Nanobody mutations against a DUF3240 domain-containing protein

The target is a DUF3240 domain-containing protein from Noviherbaspirillum. Its structures here, and every effect on binding, are computed estimates that no experiment has tested.

Target sequence: MEHQYSHVLTLALPAALEEEVLDHLQACPEWVTGFSIAPAEGFGNGMSLPSTLEQVRGRARRRLITILMAQANIEPLLASLHAEFRSPEMAYWITPLIKFGRFA

Starting nanobody, numbered sequentially along its chain: QVKLEESGGGLVQAGGSLRLSCAASGRTFDTGWSGWFRQTPGKERELVAAILYSRDRTHYADSVKGRFTISRDNAKSTVYLQMNSLKPEDTAVYYCAAVLKGDSEQYWGPGTQVTVSS

What happens if the starting nanobody takes serine in place of Ala50 in CDR2, with asparagine in place of Ser104 and alanine in place of Gln106, both in CDR3? This variant is inferior by the score, so the starting nanobody stays the parent. There, Ala50 packs against the target's Trp31, Ser104 against Gln4 and Gln106 against Ala72. The variant's modelled pose is too uncertain to show which of these contacts survive. Serine is more polar than alanine, which may suit Trp31 less well, but the three mutations can't be separated.

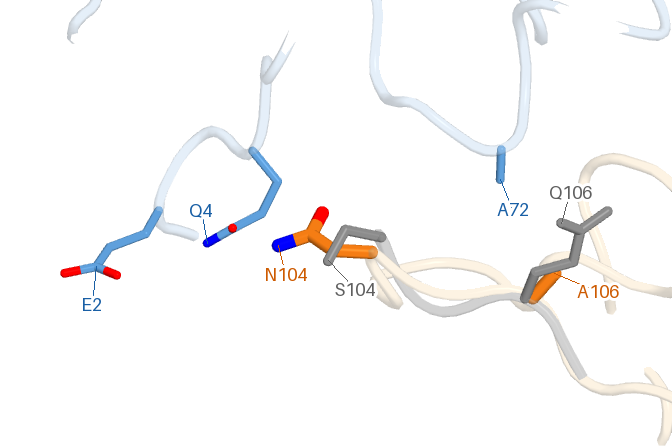
Asparagine in place of Ser104 and alanine in place of Gln106, laid onto the parent's pose (old side chains gray, new ones orange), with target residues Glu2, Gln4 and Ala72 in blue. In every panel, a dashed line is a polar contact in that particular model; some don't hold up in repeat predictions, and the text doesn't count them.

How does the same parent respond to glutamine in place of Tyr53 in CDR2 and arginine in place of Ser104? The variant is predicted to impair binding, and the parent is kept. Tyr53 hydrogen-bonds to the target's Glu30 through its backbone, while the small Ser104 rests on Gln4. Neither contact can be traced reliably in the variant. Arginine is much larger than serine and charged, so it may crowd the area near Gln4, though either mutation could be responsible.

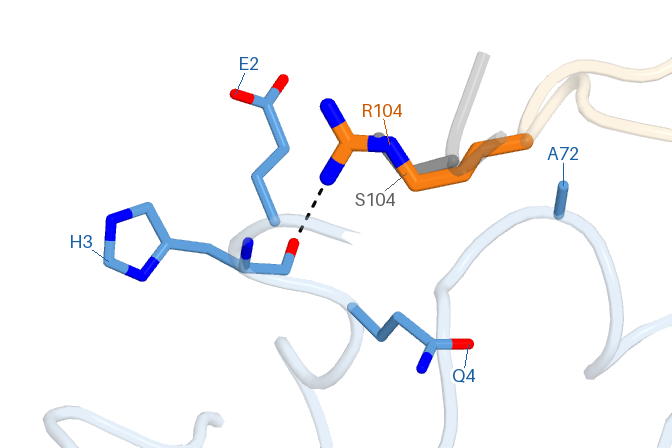
Arginine in place of Ser104, near target residues Glu2, His3, Gln4 and Ala72.

Would tyrosine in place of Trp33 in CDR1, leucine in place of Ser104 and asparagine in place of Gln106 serve the parent better? The modelled interface deteriorates, so none of the three is carried forward. In the parent, Trp33 covers the target's Glu30, Trp31 and Pro76 and hydrogen-bonds to Asn73. The model gives no dependable replacement for that network. Tyrosine is also aromatic but smaller, and may cover less of this surface; the other two mutations could contribute as well.

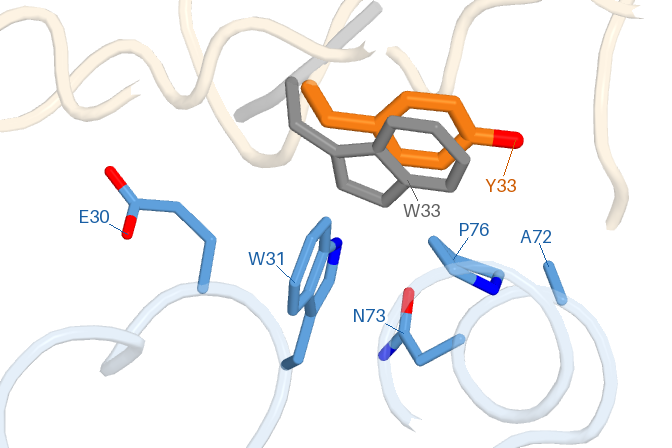
Tyrosine in place of Trp33, laid onto the parent's pose, with target residues Glu30, Trp31, Ala72, Asn73 and Pro76.

Two CDR2 positions change next: arginine in place of Leu52 and tryptophan in place of His59. Does the pair help? A predicted loss follows, and the parent stands. Leu52 packs on the target's Cys28, Glu30 and Trp31, and His59 on Trp31 and Ser80. With the variant's placement unsettled, its new contacts can't be read. Swapping greasy leucine for a charged side chain probably suits Trp31 poorly, but the larger tryptophan at 59 may also matter.

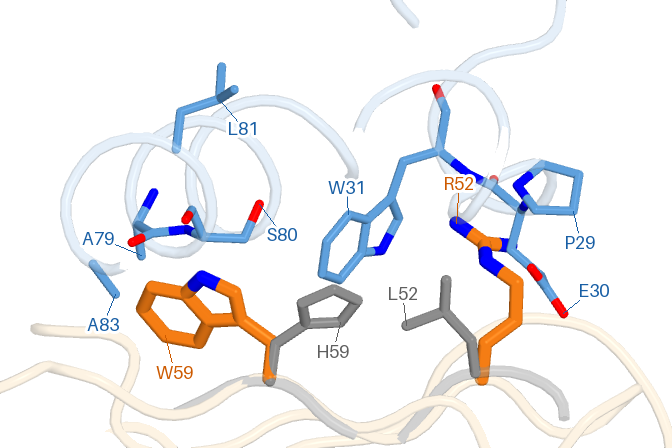
Arginine in place of Leu52 and tryptophan in place of His59, laid onto the parent's pose, with target residues Pro29, Glu30, Trp31, Ala79, Ser80, Leu81 and Ala83.

What does glutamate in place of Asp103, in CDR3, do on its own? Predicted binding is essentially unchanged, and the parent is retained. Neither the old side chain nor the new one holds a steady contact with the target. Both are acidic and differ only slightly in size, which fits the flat result.

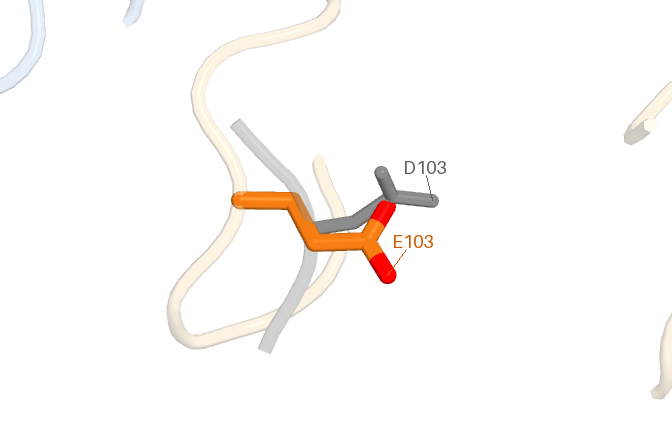
Glutamate in place of Asp103, with no target residue close enough to be drawn.

Alanine in place of Gln106 was part of the first variant. What does it do alone? It is superior by the score, and the parent now carries Ala106. Gln106 packed on the target's helical Ala72, which Ala106 only grazes. In exchange, Val99 packs on Ala72, and the backbone of Ser104 hydrogen-bonds to that residue's backbone. The smaller side chain may leave room for these neighbors to come closer.

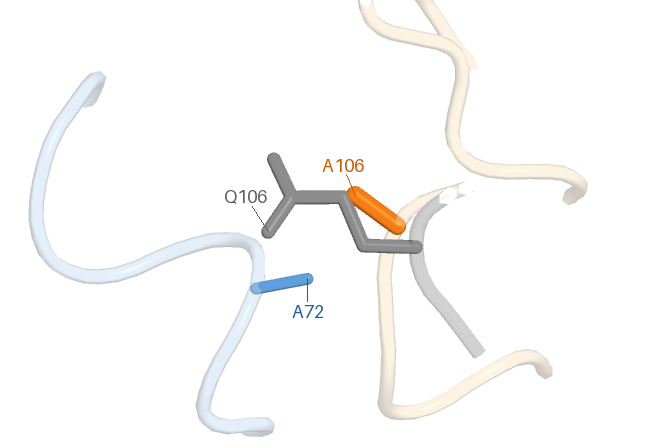
Alanine in place of Gln106, beside target residue Ala72.

On this new parent, does it matter if glutamate takes the place of Asp103 while aspartate takes the place of Glu105? The computed effect is about neutral, so the pair is not adopted. Asp103 lightly touches the target's Ala70, and Glu103 adds a similarly light touch on Gln4. Position 105 grazes Ala72 before and after. Both mutations keep the acidic charge, and the contacts involved are slight.

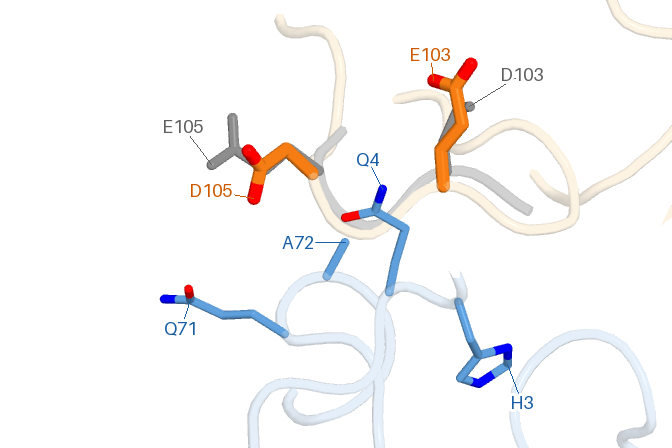
Glutamate in place of Asp103 and aspartate in place of Glu105, near target residues His3, Gln4, Gln71 and Ala72.

Lysine in place of Tyr53 sets a positive charge near the target's acidic Glu30. Does it pay off? The variant is predicted to weaken binding, and the parent is unchanged. Tyr53 hydrogen-bonds to Glu30 through its backbone, a bond that any residue could in principle make. The variant's pose is too doubtful to show whether it persists, so the contacts don't explain the loss; opposite charge alone evidently doesn't bring a predicted benefit.

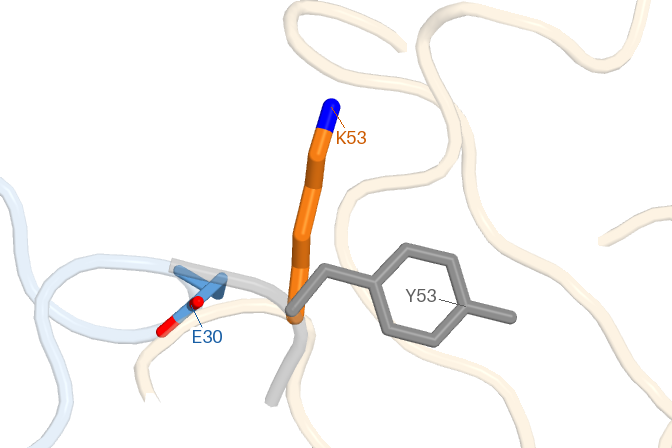
Lysine in place of Tyr53, beside target residue Glu30.

How does the parent fare with methionine in place of Trp33, histidine in place of Leu52 and tyrosine in place of Asp103? It suffers a large predicted loss, and all three are dropped. Trp33 and Leu52 both pack on Glu30 and Trp31 of the target, with Trp33 also reaching Asn73 and Pro76, and Leu52 reaching Cys28. No trustworthy contacts replace them in the model. Losing the tryptophan's aromatic bulk and the leucine's greasy character together may be costly, though the shares are unknown.

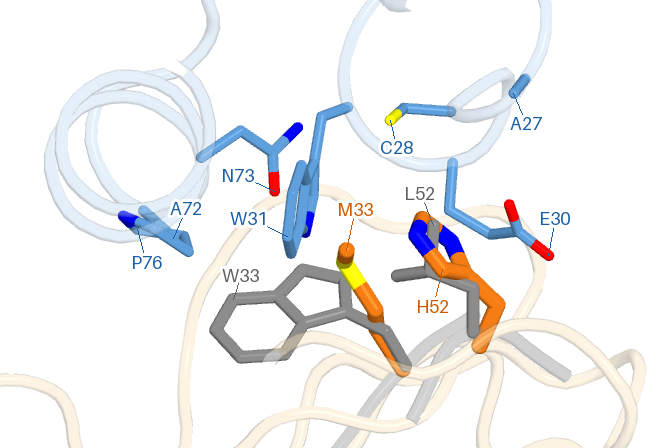
Methionine in place of Trp33 and histidine in place of Leu52, laid onto the parent's pose, with target residues Ala27, Cys28, Glu30, Trp31, Ala72, Asn73 and Pro76.

Is Leu52 important by itself? Asparagine in its place, with nothing else altered, asks exactly that. The modelled interface deteriorates greatly, and the parent keeps Leu52. Here the loss belongs to one mutation. Leucine packs on Cys28, Glu30 and Trp31, whereas the asparagine variant settles into no reliable arrangement. A polar side chain is probably a poor partner for the greasy part of this surface.

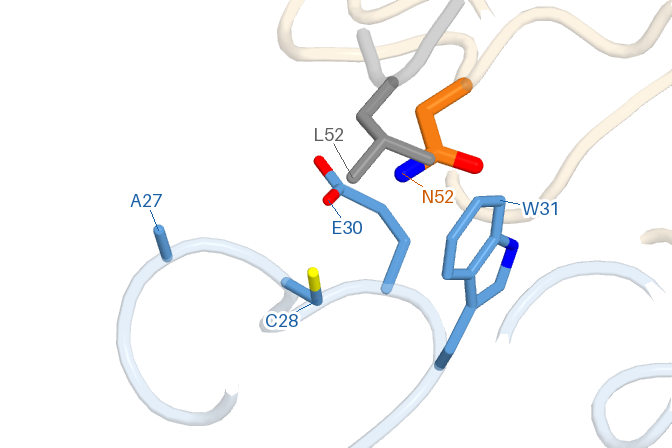
Asparagine in place of Leu52, near target residues Ala27, Cys28, Glu30 and Trp31.

What if asparagine replaces Gly32 in CDR1, together with glutamate in place of Asp103 and aspartate in place of Glu105? Binding is predicted to improve, and all three mutations enter the parent. Gly32 hardly met the target's Glu30; Asn32 packs on it and hydrogen-bonds to its backbone. Ser104 also gains side-chain hydrogen bonds to the backbones of Gln4 and Gln71. Since the pair at 103 and 105 was neutral on the same parent, the gain probably comes from Asn32, whose polar side chain can bond where glycine has none.

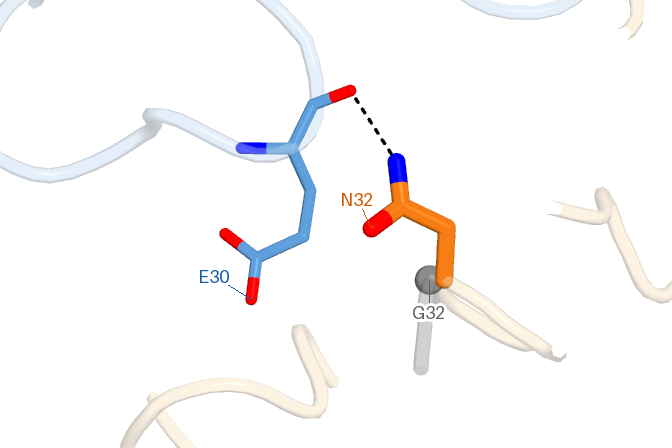
Asparagine in place of Gly32, beside target residue Glu30.

Does a larger, aromatic side chain help at CDR3 position 99, with tyrosine in place of Val99? By the score the variant is inferior, so Val99 remains in the parent. Tyr99 packs on Ala72, as valine did, and also on Asn73, while Lys101 newly packs on the target's Met1. Yet Ser104 loses its side-chain hydrogen bonds to the backbones of Gln4 and Gln71, gaining only a backbone-to-backbone bond with Gln71. The bulk of tyrosine may disturb the loop enough to outweigh the added packing.

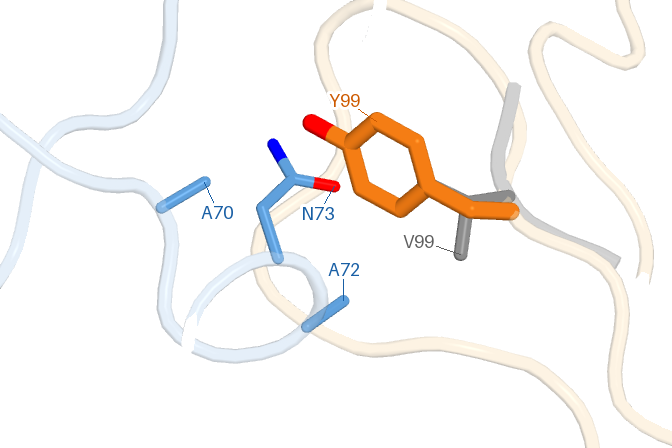
Tyrosine in place of Val99, near target residues Ala70, Ala72 and Asn73.

Can the parent accept isoleucine in place of Leu52, phenylalanine in place of Tyr53 and valine in place of Ser104? The variant is predicted to weaken binding severely, and the parent is kept. Ser104 packs on Gln4, and its side chain hydrogen-bonds to the backbones of Gln4 and Gln71. Valine cannot make such side-chain bonds, a likely part of the cost. The changes at 52 and 53 may add to it, and the uncertain pose doesn't apportion blame.

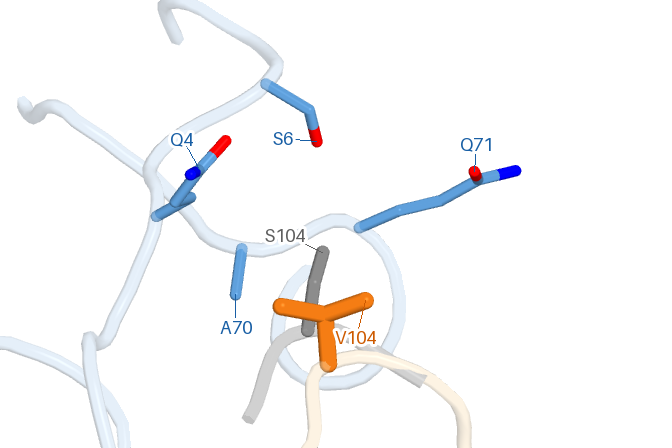
Valine in place of Ser104, near target residues Gln4, Ser6, Ala70 and Gln71.

Now glycine takes the place of Val99 and aspartate that of Ser104. What is the result? A predicted gain, and both mutations join the parent. Gly99 gives up the packing on Ala72, but Asp104 hydrogen-bonds to Ser6 and to the backbones of Ser6 and Gln71, while its own backbone bonds with those of Gln71 and Ala72. Arg45 forms a salt bridge with the target's Glu75, and Ala106 packs on Ala72. Asn32 loses its hydrogen bond to Glu30 but still packs there. Aspartate's polarity plausibly suits this polar patch, though the pair was not split.

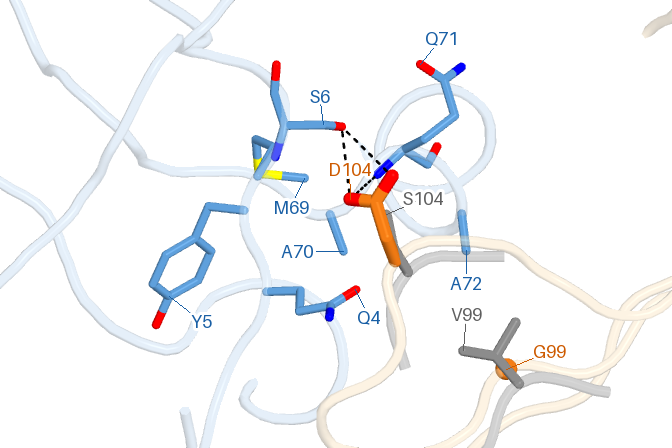
Aspartate in place of Ser104 and glycine in place of Val99, near target residues Gln4, Tyr5, Ser6, Met69, Ala70, Gln71 and Ala72.

If aspartate is present at 104, does glutamate in its place work too, alongside aspartate in place of Ala106? Binding is predicted to be strongly impaired, so the parent holds. Asp104 bonds with Ser6, Gln71 and Ala72, and Ala106 packs on Ala72; the model can't place either replacement with confidence. Glutamate has the same charge but is longer, and Asp106 brings charge to a spot held by a small, greasy side chain. Either could be the trouble.

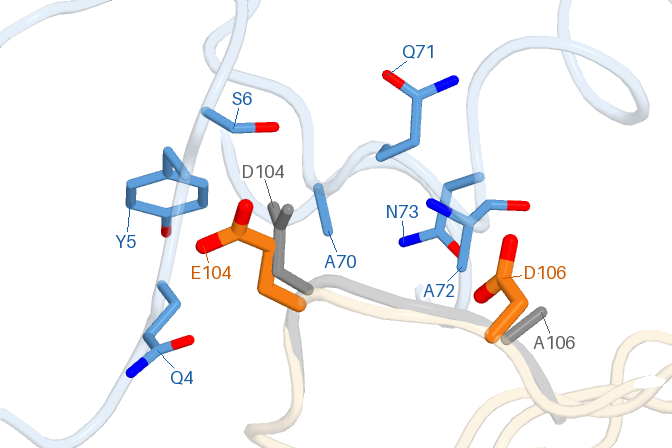
Glutamate in place of Asp104 and aspartate in place of Ala106, laid onto the parent's pose, with target residues Gln4, Tyr5, Ser6, Ala70, Gln71, Ala72 and Asn73.

How does the parent take glutamate in place of Tyr53 and proline in place of Asp105? The modelled interface deteriorates sharply, and neither mutation is kept. Tyr53 bonds to Glu30 through its backbone, and Asp105 lightly touches Gln71 and Ala72. A second acid near Glu30 could be repelled, and proline could stiffen the loop, but the unclear pose supports no firm choice.

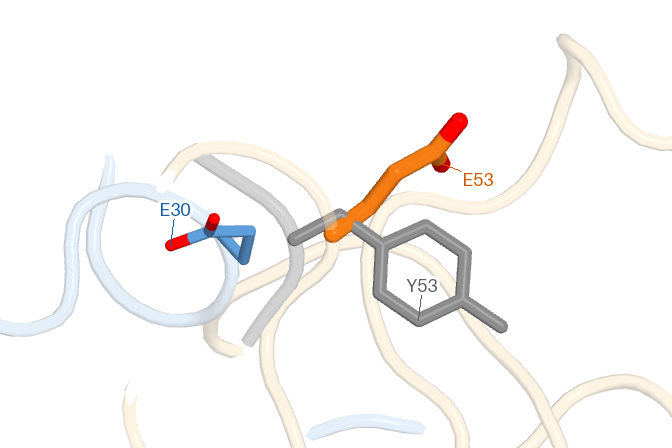
Glutamate in place of Tyr53, laid onto the parent's pose, beside target residue Glu30.

What does glycine in place of Asp56, in CDR2, change? The score barely moves, and the parent keeps Asp56. Neither residue makes a steady contact with the target, so removing this side chain leaves the modelled interface much as it was.

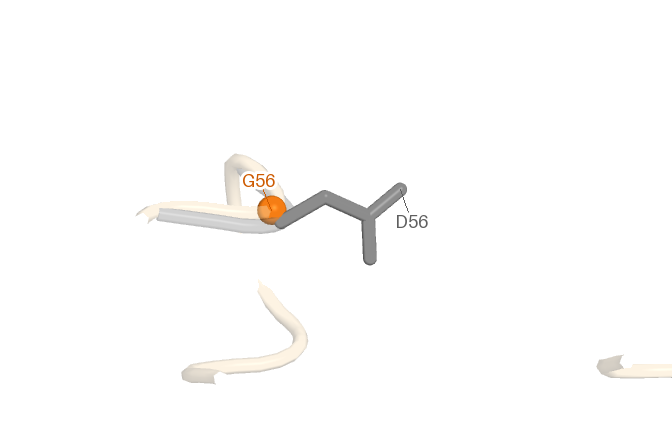
Glycine in place of Asp56, with no target residue close enough to be drawn.

Finally, can CDR1 take tyrosine in place of Asn32 and serine in place of Trp33? The variant is far inferior by the score, and the parent stays as it is. Asn32 packs on Glu30, while Trp33 spans Glu30, Trp31 and Pro76 and hydrogen-bonds to Asn73. Serine is far too small to cover that area, which probably accounts for much of the loss, although Tyr32 may contribute.

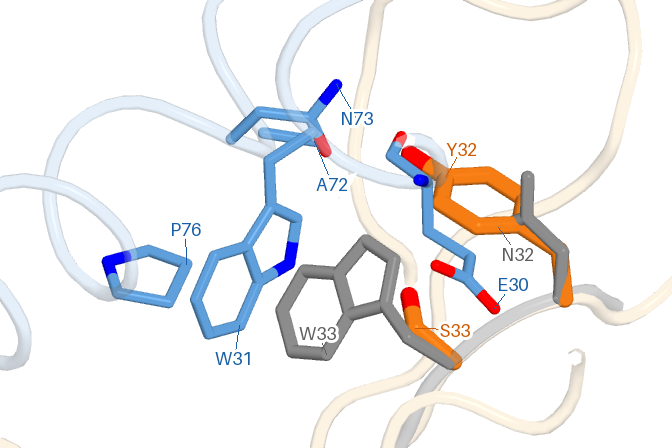
Serine in place of Trp33 and tyrosine in place of Asn32, laid onto the parent's pose, with target residues Glu30, Trp31, Ala72, Asn73 and Pro76.

The overall best is therefore the parent with Asn32, Gly99, Glu103, Asp104, Asp105 and Ala106. It is predicted to bind far better than the starting nanobody, with moderate confidence in its modelled interface.

Best nanobody: QVKLEESGGGLVQAGGSLRLSCAASGRTFDTNWSGWFRQTPGKERELVAAILYSRDRTHYADSVKGRFTISRDNAKSTVYLQMNSLKPEDTAVYYCAAGLKGEDDAYWGPGTQVTVSS

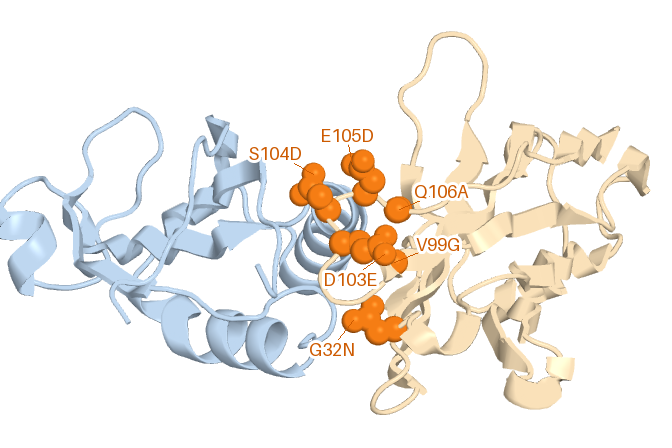
The whole final complex, with the target in pale blue, the binder in pale orange and the side chains that differ from the start as orange spheres.

What does this target want from a binder? Around Glu30 and Trp31, the predictions favor a greasy leucine at 52, where asparagine alone is very costly, and a large aromatic tryptophan at 33, though its replacements were only tried in company. Asparagine at 32 appears useful beside Glu30. Tyr53 is best left alone: lysine by itself does harm, and no other replacement helped, for reasons the contacts don't reveal.

Around Ser6, Gln71 and Ala72, the predictions favor a short, polar CDR3. Aspartate at 104 looks promising, but it arrived with glycine at 99, so credit is shared; larger or greasy side chains at 104 appeared only in losing combinations. Tyrosine at 99 is better avoided, and small alanine suits 106. Positions 56 and 103 seem tolerant of the modest changes tried alone, and they offer little to gain.